The target is the LPS export ABC transporter periplasmic protein LptC, from the Bacteroidota/Chlorobiota group, and the binder is a 64-residue minibinder.

Target sequence: MKKIIFIFCVITAACQQESNIPQQKLALENMQQMPNHTSWNFSMVFMDSSRTKTKLSAKLARVYEQRQETLLDTNVVVEFMNENSKRVAILTADSAKVDDKTRNMFAYGKVKVVSDSTHTTMTTTLLMWNNQTQKLTTTEKVHIVSPSEVIDGTGMESDQYLKNYKIFKVSGIKNP

Starting binder sequence: MEYTKNDEEEDDDDNGMGIYYFKFEHNGKKYTLVARAPKGSKNPAPFFLFLFFFAFKEFLKQAQ

Here is the predicted structure of the unmutated complex.
């Protein structure tokens, strides 16, 4: 009934629109800007021996193969558990990026890391996991609260558990 | 101490390898990915996130 139209579209030899360079350039740019894959209400659970070890969720995940990156938009939550499926850390952020080339990861906007293992909370606006150094880093303002101290500063490097950290420029320290 | 034979290329029968499951939801559908990695790791949590995203991208290629 209506399938005849598509056969004519196959003769899209008319797609030989080489007659318009600006049109061709726009199409290429759109292909590079579009995600290759989109996942709405994305969630993932990592299990080891039937035990939940990591949970990740976001409202939207977009994979850009040409850019070699994955973007997580809106309400990013990552939870980490121990051997007894008890949470030991949680990260929340407005968005995140996974860079395939470097395997670095980035969290953006209202970034909060709570380490239950060290009873430490860190907040900032941008946080990077550096795959080469195996450290969390930021160049932005940070606020850290632990049992032994409350620190305000700019710039930080830390292990993943907020156990050993260095603040590059301290602007305030308070002992509880 | 040398474990060069016992480390990774010993044999392919799962001895010393862990089996890790990733359950995920993609556009309203649920899937399971299975991956193997050396057991007993002190791997940081980001390592498993990388493992997942690598496998997830391979899954997406098959689903096209």

The structures and the verdicts on binding described here all come from a prediction model; they are reasonable guesses, and none has been measured.

The first round makes three swaps, N27K/P46F/F48N, one in a loop and two on helix 1. Together they are expected to make no real difference, so the baseline stays as it is. The starting design has no dependable predicted placement on the target, which leaves no earlier contacts to compare. In the variant, Phe46 lies against the target's Phe80, Trp129 and Leu136, while Asn48 touches the target's Phe46 and hydrogen-bonds to Thr54. Lys27 finds no lasting partner. Reasonable-looking contacts on the helix evidently don't guarantee a better prediction.

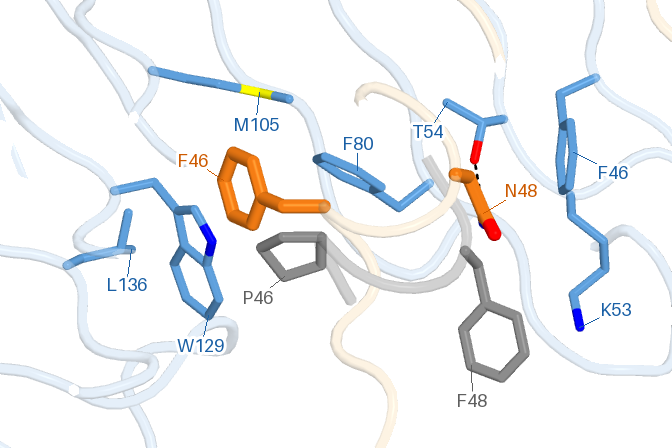
P46F and F48N on the binder, with the old side chains in gray, the new ones in orange, and target residues including Phe80, Trp129, Leu136 and Thr54 in blue. Here and below, any dashes link polar atoms that lie close in one sampled model; some don't hold up in repeat predictions, and the text doesn't count them.

The next round pairs Y21T, on strand 2, with F48Q, on helix 1. This pair is expected to help, and it becomes the baseline. Thr21 now pairs backbone to backbone with the target's Met47, and Gln48 rests on the target's Phe46 while hydrogen-bonding to Thr54. Asn48 made much the same contacts in the previous round without any gain, so they can't be the whole explanation. The two swaps came together, and nothing here says which matters more.

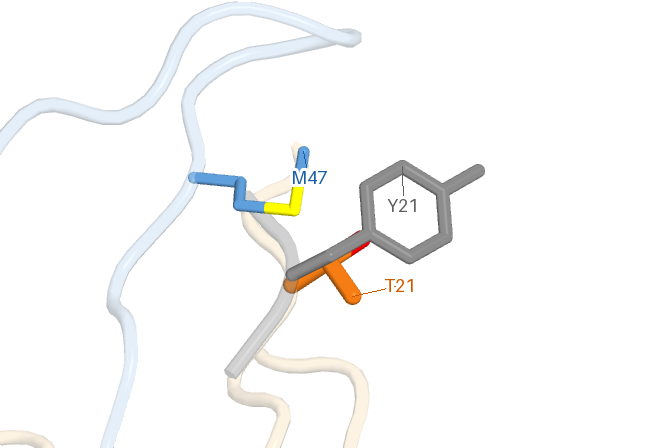
Y21T on strand 2, shown beside the target's Met47.

I19V, on strand 2, and K57Q, on helix 1, come next. The combination is expected to hurt, and the baseline holds. Ile19 had no lasting contact to lose. Lys57, by contrast, lay along the target's Val63 and formed a salt bridge with Asp100. Glutamine is neutral and can't replace that charge pairing, which is a likely reason for the drop, although the swaps weren't separated. The variant also loses its dependable placement, so its new contacts can't be read.

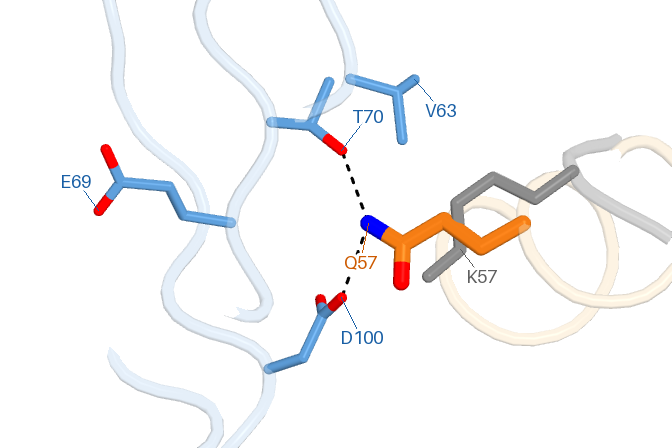
K57Q on helix 1, with the target's Val63, Glu69, Thr70 and Asp100.

P46F now gets a round to itself, at the start of helix 1. Its predicted effect is neutral, and the baseline is unchanged. Pro46 already touched the target's Trp129 and Gln160; Phe46 keeps both and adds Phe80. Nearby, Leu49 also reaches Phe80, while Asn27 trades a side-chain hydrogen bond to the backbone of Thr38 for backbone pairing with Trp40. The aromatic ring suits this greasy, aromatic patch, yet the extra contact alone buys no predicted improvement.

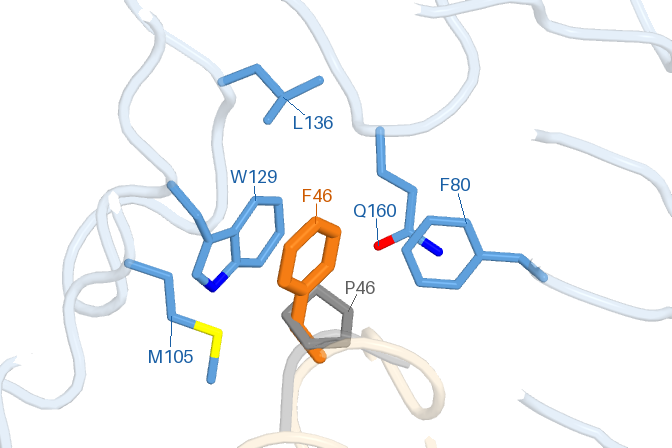
P46F at the start of helix 1, with the target's Phe80, Met105, Trp129, Leu136 and Gln160.

T21F, on strand 2, is then combined with K57H, on helix 1. The pair is expected to hurt badly, so neither swap is kept. In the baseline, Thr21 pairs through its backbone with the target's Met47, and Lys57 holds its salt bridge to Asp100. The model can't place the variant reliably. Histidine is a less dependable positive charge than lysine, which may weaken the link to Asp100, but the bulky Phe21 could be just as much to blame.

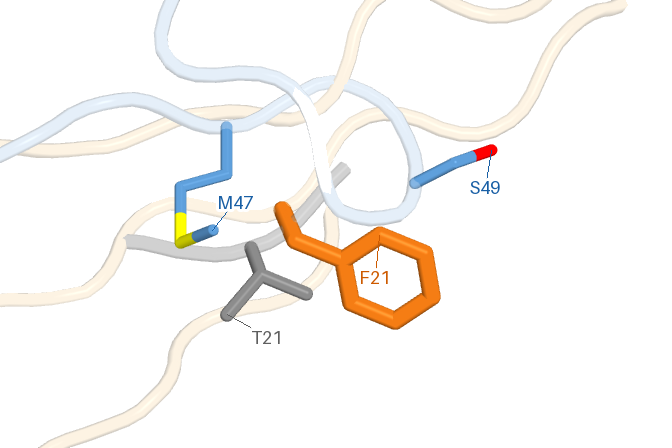
T21F laid onto the earlier design's pose, with the target's Met47 and Ser49.

Three swaps follow: Y20F on strand 2, P44N in the loop before helix 1, and P46F again. This set is expected to help and is carried forward as the new baseline. Phe20 keeps Tyr20's contacts with the target's Phe46 and Asp48. Asn44 gains a hydrogen bond to Gln134, where Pro44 made only glancing contact. Phe46 spreads over Phe80, Trp129, Leu136 and Gln160. Since P46F alone was neutral, the gain probably needs one or both of its companions; the polar link from Asn44 is a plausible contributor, not a proven one.

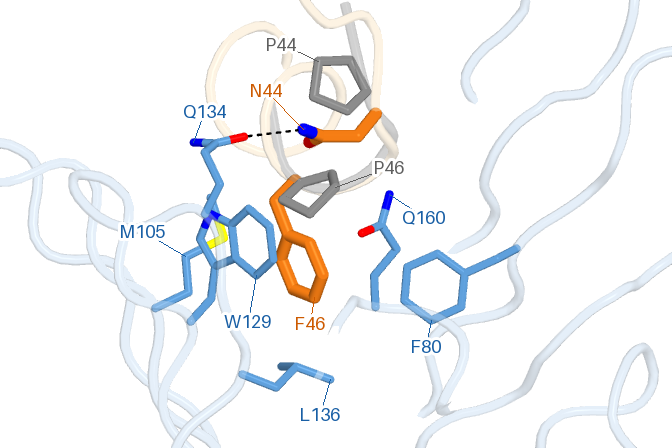
P44N and P46F, with the target's Phe80, Met105, Trp129, Gln134, Leu136 and Gln160.

F24N, on strand 2, and F53I, on helix 1, are tried together. They are expected to hurt severely, and the baseline stands. Phe24 had been resting on the target's Met44, and Phe53 sat among Phe42, Leu56, Thr70, Leu72 and Val98. No reliable placement survives. Asparagine is a poor match for Met44, and isoleucine, though greasy, lacks the flat ring that Phe53 offered; either change could be responsible.

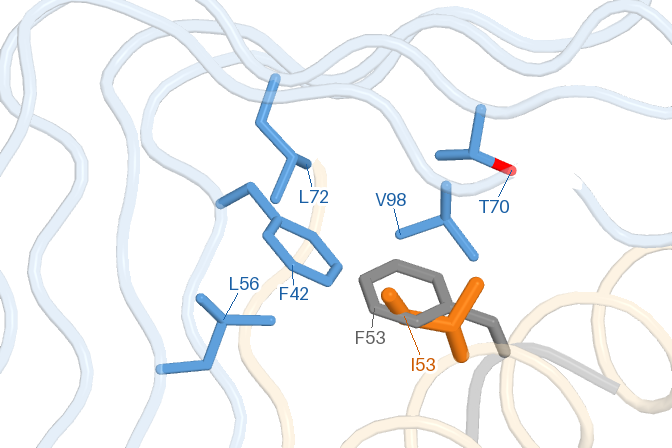
F53I on helix 1, with the target's Phe42, Leu56, Thr70, Leu72 and Val98.

Next, K23F on strand 2 joins F53S on helix 1. A large predicted loss follows, and both swaps are dropped. Lys23 had paired backbone to backbone with the target's Val45 and lain against Met47, while Phe53 filled the same greasy surroundings as before. Serine is small and polar, so it would leave much of that hydrophobic surface uncovered. That is the likelier source of trouble, but K23F isn't cleared, and the variant has no trustworthy pose to inspect.

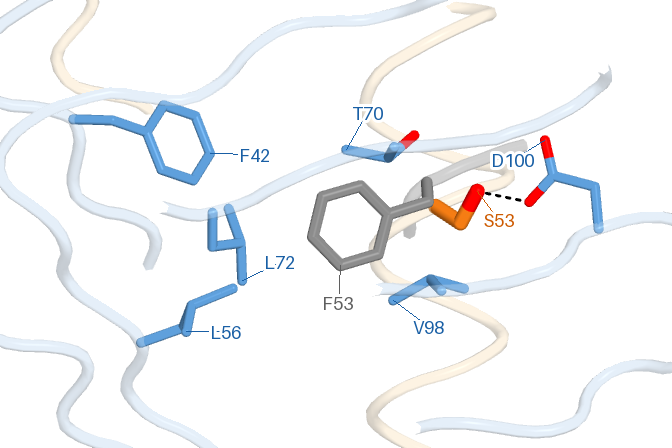
F53S on helix 1, with the target's Phe42, Leu56, Thr70, Leu72, Val98 and Asp100.

Another triple brings F22M on strand 2 together with F46R and F53Y on helix 1. It is expected to be far worse than the baseline, which remains in place. Phe22 had touched the target's Phe46; the binder's own Phe46 had covered Phe80, Trp129, Leu136 and Gln160; and Phe53 had its five mostly greasy neighbors. Arg46 puts a positive charge where the surroundings are largely hydrophobic, a plausible penalty. With the placement lost and three swaps at once, the blame can't be divided.

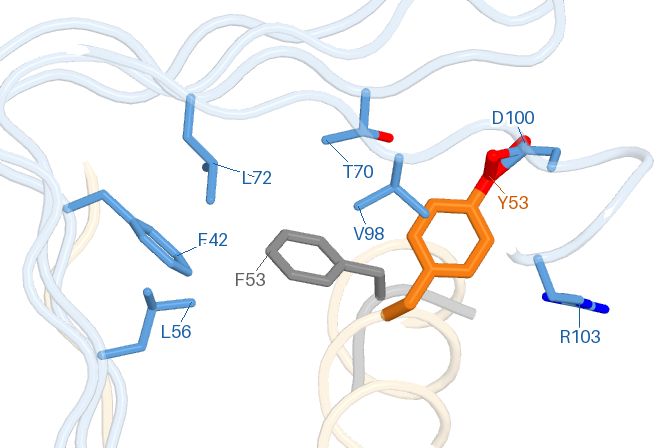
F53Y on helix 1, with the target's Phe42, Leu56, Thr70, Leu72, Val98, Asp100 and Arg103.

F46L and F56Q, both on helix 1, make up the following round. They are expected to hurt greatly, and the baseline is kept. Phe46 had rested on the target's Phe80 and Trp129 among others, and Phe56 on Phe42. Leucine stays greasy but gives up aromatic surface, while glutamine puts a polar group beside Phe42. Both losses are reasonable suspects. The model offers no dependable pose to choose between them.

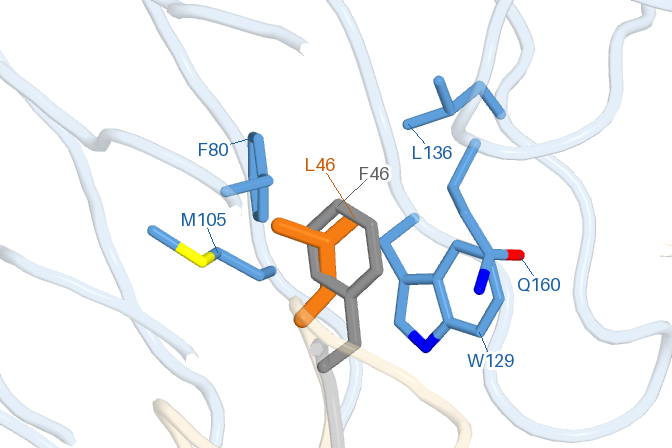
F46L on helix 1, with the target's Phe80, Met105, Trp129, Leu136 and Gln160.

Now Y3R on strand 1, E10Y in a loop, and F53W on helix 1 are made together. The result is expected to be worse, and the baseline goes on unchanged. Trp53 keeps all five of Phe53's target contacts, so the visible losses lie elsewhere. Tyr3 had hydrogen-bonded to Glu149, paired with Ile167 and covered Ile151, Tyr165 and Ile173; Arg3 holds none of these steadily. Glu10 also gives up its salt bridge to Lys163, which an uncharged tyrosine can't restore. Those losses may explain the drop, though Trp53's extra bulk could contribute.

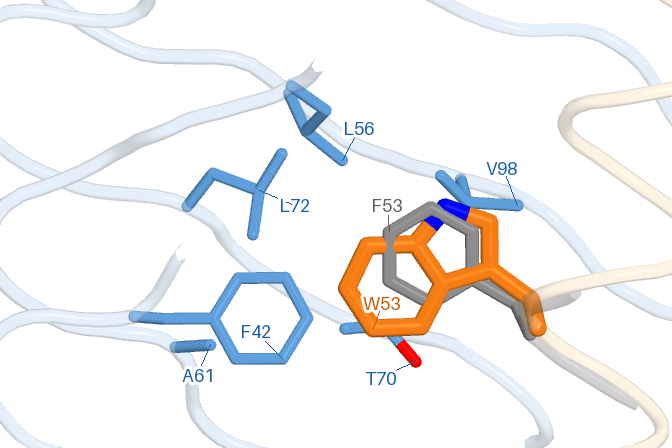
F53W on helix 1, with the target's Phe42, Leu56, Ala61, Thr70, Leu72 and Val98.

K23A and F24V on strand 2 are combined with F52W on helix 1. This set is expected to hurt a great deal and isn't adopted. Ala23 keeps the backbone pairing with the target's Val45 but loses Lys23's contact with Met47. Val24 still touches Met44. Trp52 also stays on Met44 but no longer meets Phe42, and neighboring Phe53 loses Phe42 as well. The larger Trp52 may crowd this spot, but the smaller side chains on the strand changed at the same time.

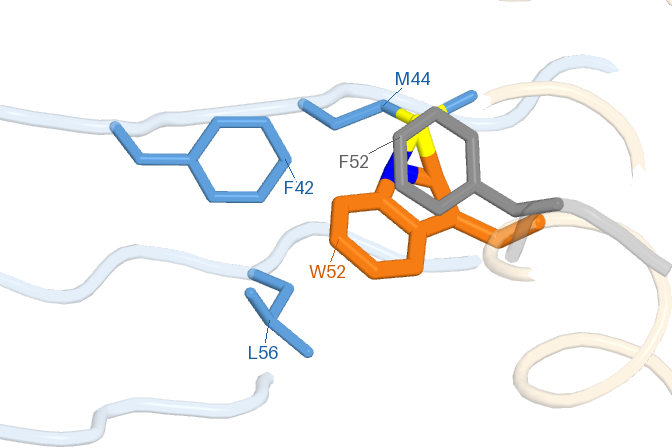
F52W on helix 1, with the target's Phe42, Met44 and Leu56.

F53L is tested alone, on helix 1. It is expected to hurt badly, and Phe53 stays in the baseline. Leu53 keeps the target's Phe42, Leu56 and Val98 and picks up Met44, but loses Thr70 and Leu72. Being smaller and lacking a ring, leucine probably covers this patch less completely. Because nothing else was swapped, this is the clearest sign that position 53 wants more than just any greasy side chain.

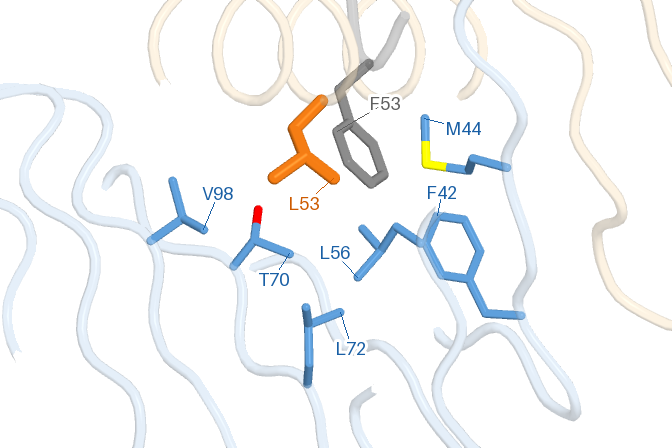
F53L on helix 1, with the target's Phe42, Met44, Leu56, Thr70, Leu72 and Val98.

E2D changes a loop residue near the binder's start. It is expected to make little difference, and the baseline stays. Glu2 had formed a salt bridge with the target's Lys166; Asp2, with the same charge on a shorter side chain, makes no lasting contact. A new salt bridge appears between the binder's Lys42 and the target's Asp48, while a few strand contacts shift. The Lys166 link seems to add little to the prediction.

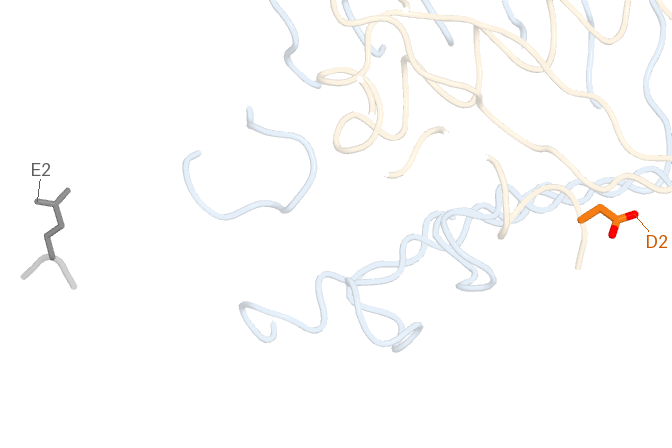
E2D near the start of the binder, with the old binder laid onto the new pose and no target residue close enough to be drawn.

I19V returns, now with E25S, both on strand 2. The predicted outcome is level with the baseline, which isn't replaced. Val19, like Ile19, only brushes the target's Asp48 and Ser49. Ser25 preserves the backbone pairing with Ser43 and adds a side-chain hydrogen bond to it. Evidently the preserved pairing leaves room for different side chains here, and one extra polar contact isn't enough to shift the prediction.

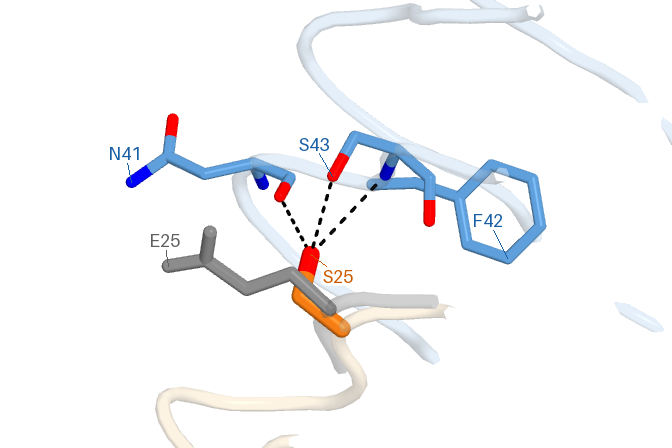
E25S on strand 2, with the target's Asn41, Phe42 and Ser43.

D7S is a single swap in the loop after strand 1. It is expected to be neutral, so Asp7 remains. The backbone at position 7 hydrogen-bonds to the target's Asn164 either way. Ser7 adds a side-chain hydrogen bond to the backbone of Lys163, and the binder's Glu9 forms a salt bridge with that same lysine. These additions at the edge apparently carry little weight.

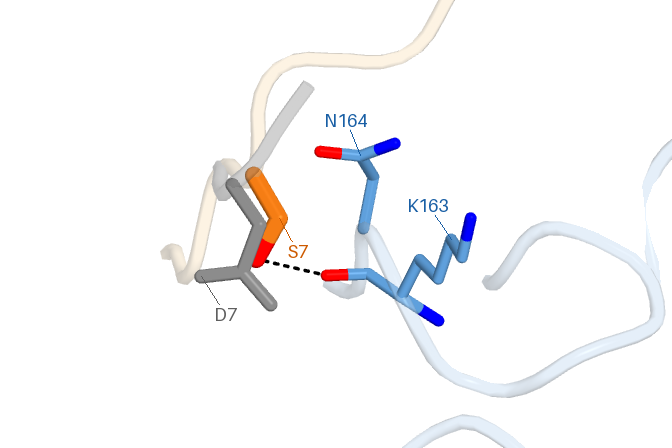
D7S in the loop after strand 1, with the target's Lys163 and Asn164.

E9Q removes a negative charge from the same loop. No meaningful change is expected, and Glu9 is retained. Neither Glu9 in the baseline nor Gln9 in the variant holds a lasting contact with the target, which fits the flat result.

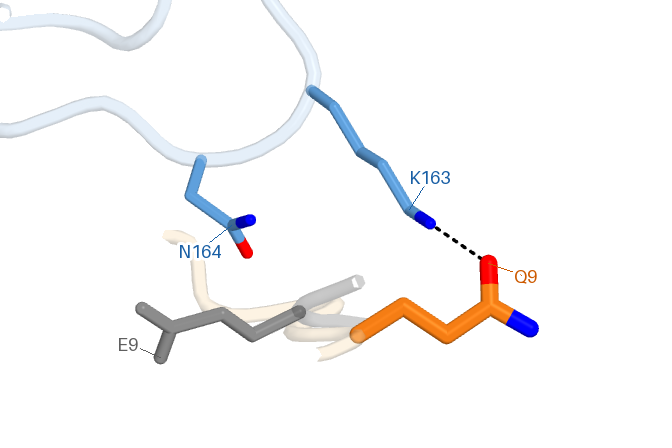
E9Q in the loop, with the target's Lys163 and Asn164.

F52S replaces a large aromatic residue on helix 1 with a small polar one. It is expected to help greatly, and it becomes the new baseline. Phe52 had touched the target's Phe42 and Met44; Ser52 keeps only Met44. Thr21 now also touches Met47, and Glu25 gains a side-chain hydrogen bond to Ser43, but Gln48 loses its bond to Thr54. These modest trades don't account for so large a gain. One possibility is that a bulky, greasy side chain is simply unnecessary here, with Phe53 still covering Phe42.

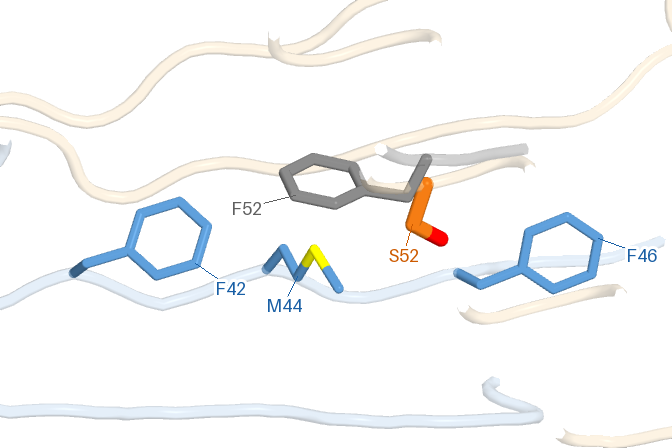
F52S on helix 1, with the target's Phe42, Met44 and Phe46.

This last baseline is the best design of the run, predicted to be far better than the start and with a confidently modelled interface. It carries Y20F/Y21T/P44N/P46F/F48Q/F52S.

Final binder sequence: MEYTKNDEEEDDDDNGMGIFTFKFEHNGKKYTLVARAPKGSKNNAFFQLFLSFFAFKEFLKQAQ

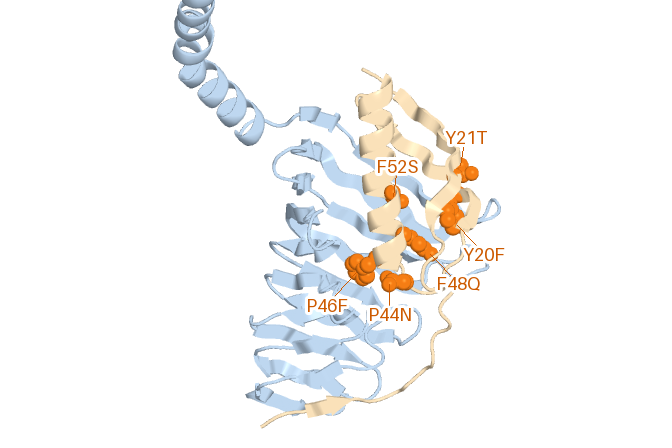
The whole final complex, with the target in pale blue, the binder in pale orange, and the side chains that differ from the start as orange spheres.

What the predictions favor for this target is, first, a phenylalanine at position 53, set among the target's Phe42, Leu56, Thr70, Leu72 and Val98. Leucine alone is expected to hurt badly there, and isoleucine, serine, tyrosine and tryptophan all appear in losing combinations. Position 46 also favors phenylalanine, against Phe80, Trp129 and Leu136, but only with support: by itself it was neutral, and leucine and arginine failed in company. Next to these, position 52 favors small, polar serine; tryptophan belonged to a losing set.

Lysine suits position 57, facing Asp100. Glutamine and histidine both lost, though never alone. Strand 2 should keep its backbone pairing with the target's Ser43, Val45 and Met47. Thr21, Gln48, Phe20 and Asn44 all arrived in winning groups, so their individual value is uncertain, as is that of Tyr3, which was lost only alongside other swaps.

Positions 2, 7 and 9 tolerate the single changes tried, and 19 and 25 tolerate theirs as a pair, so they are poor places to seek large gains. The things to avoid are trimming Phe53, giving up the charge facing Asp100, and assuming that more grease or more contacts always means a better binder.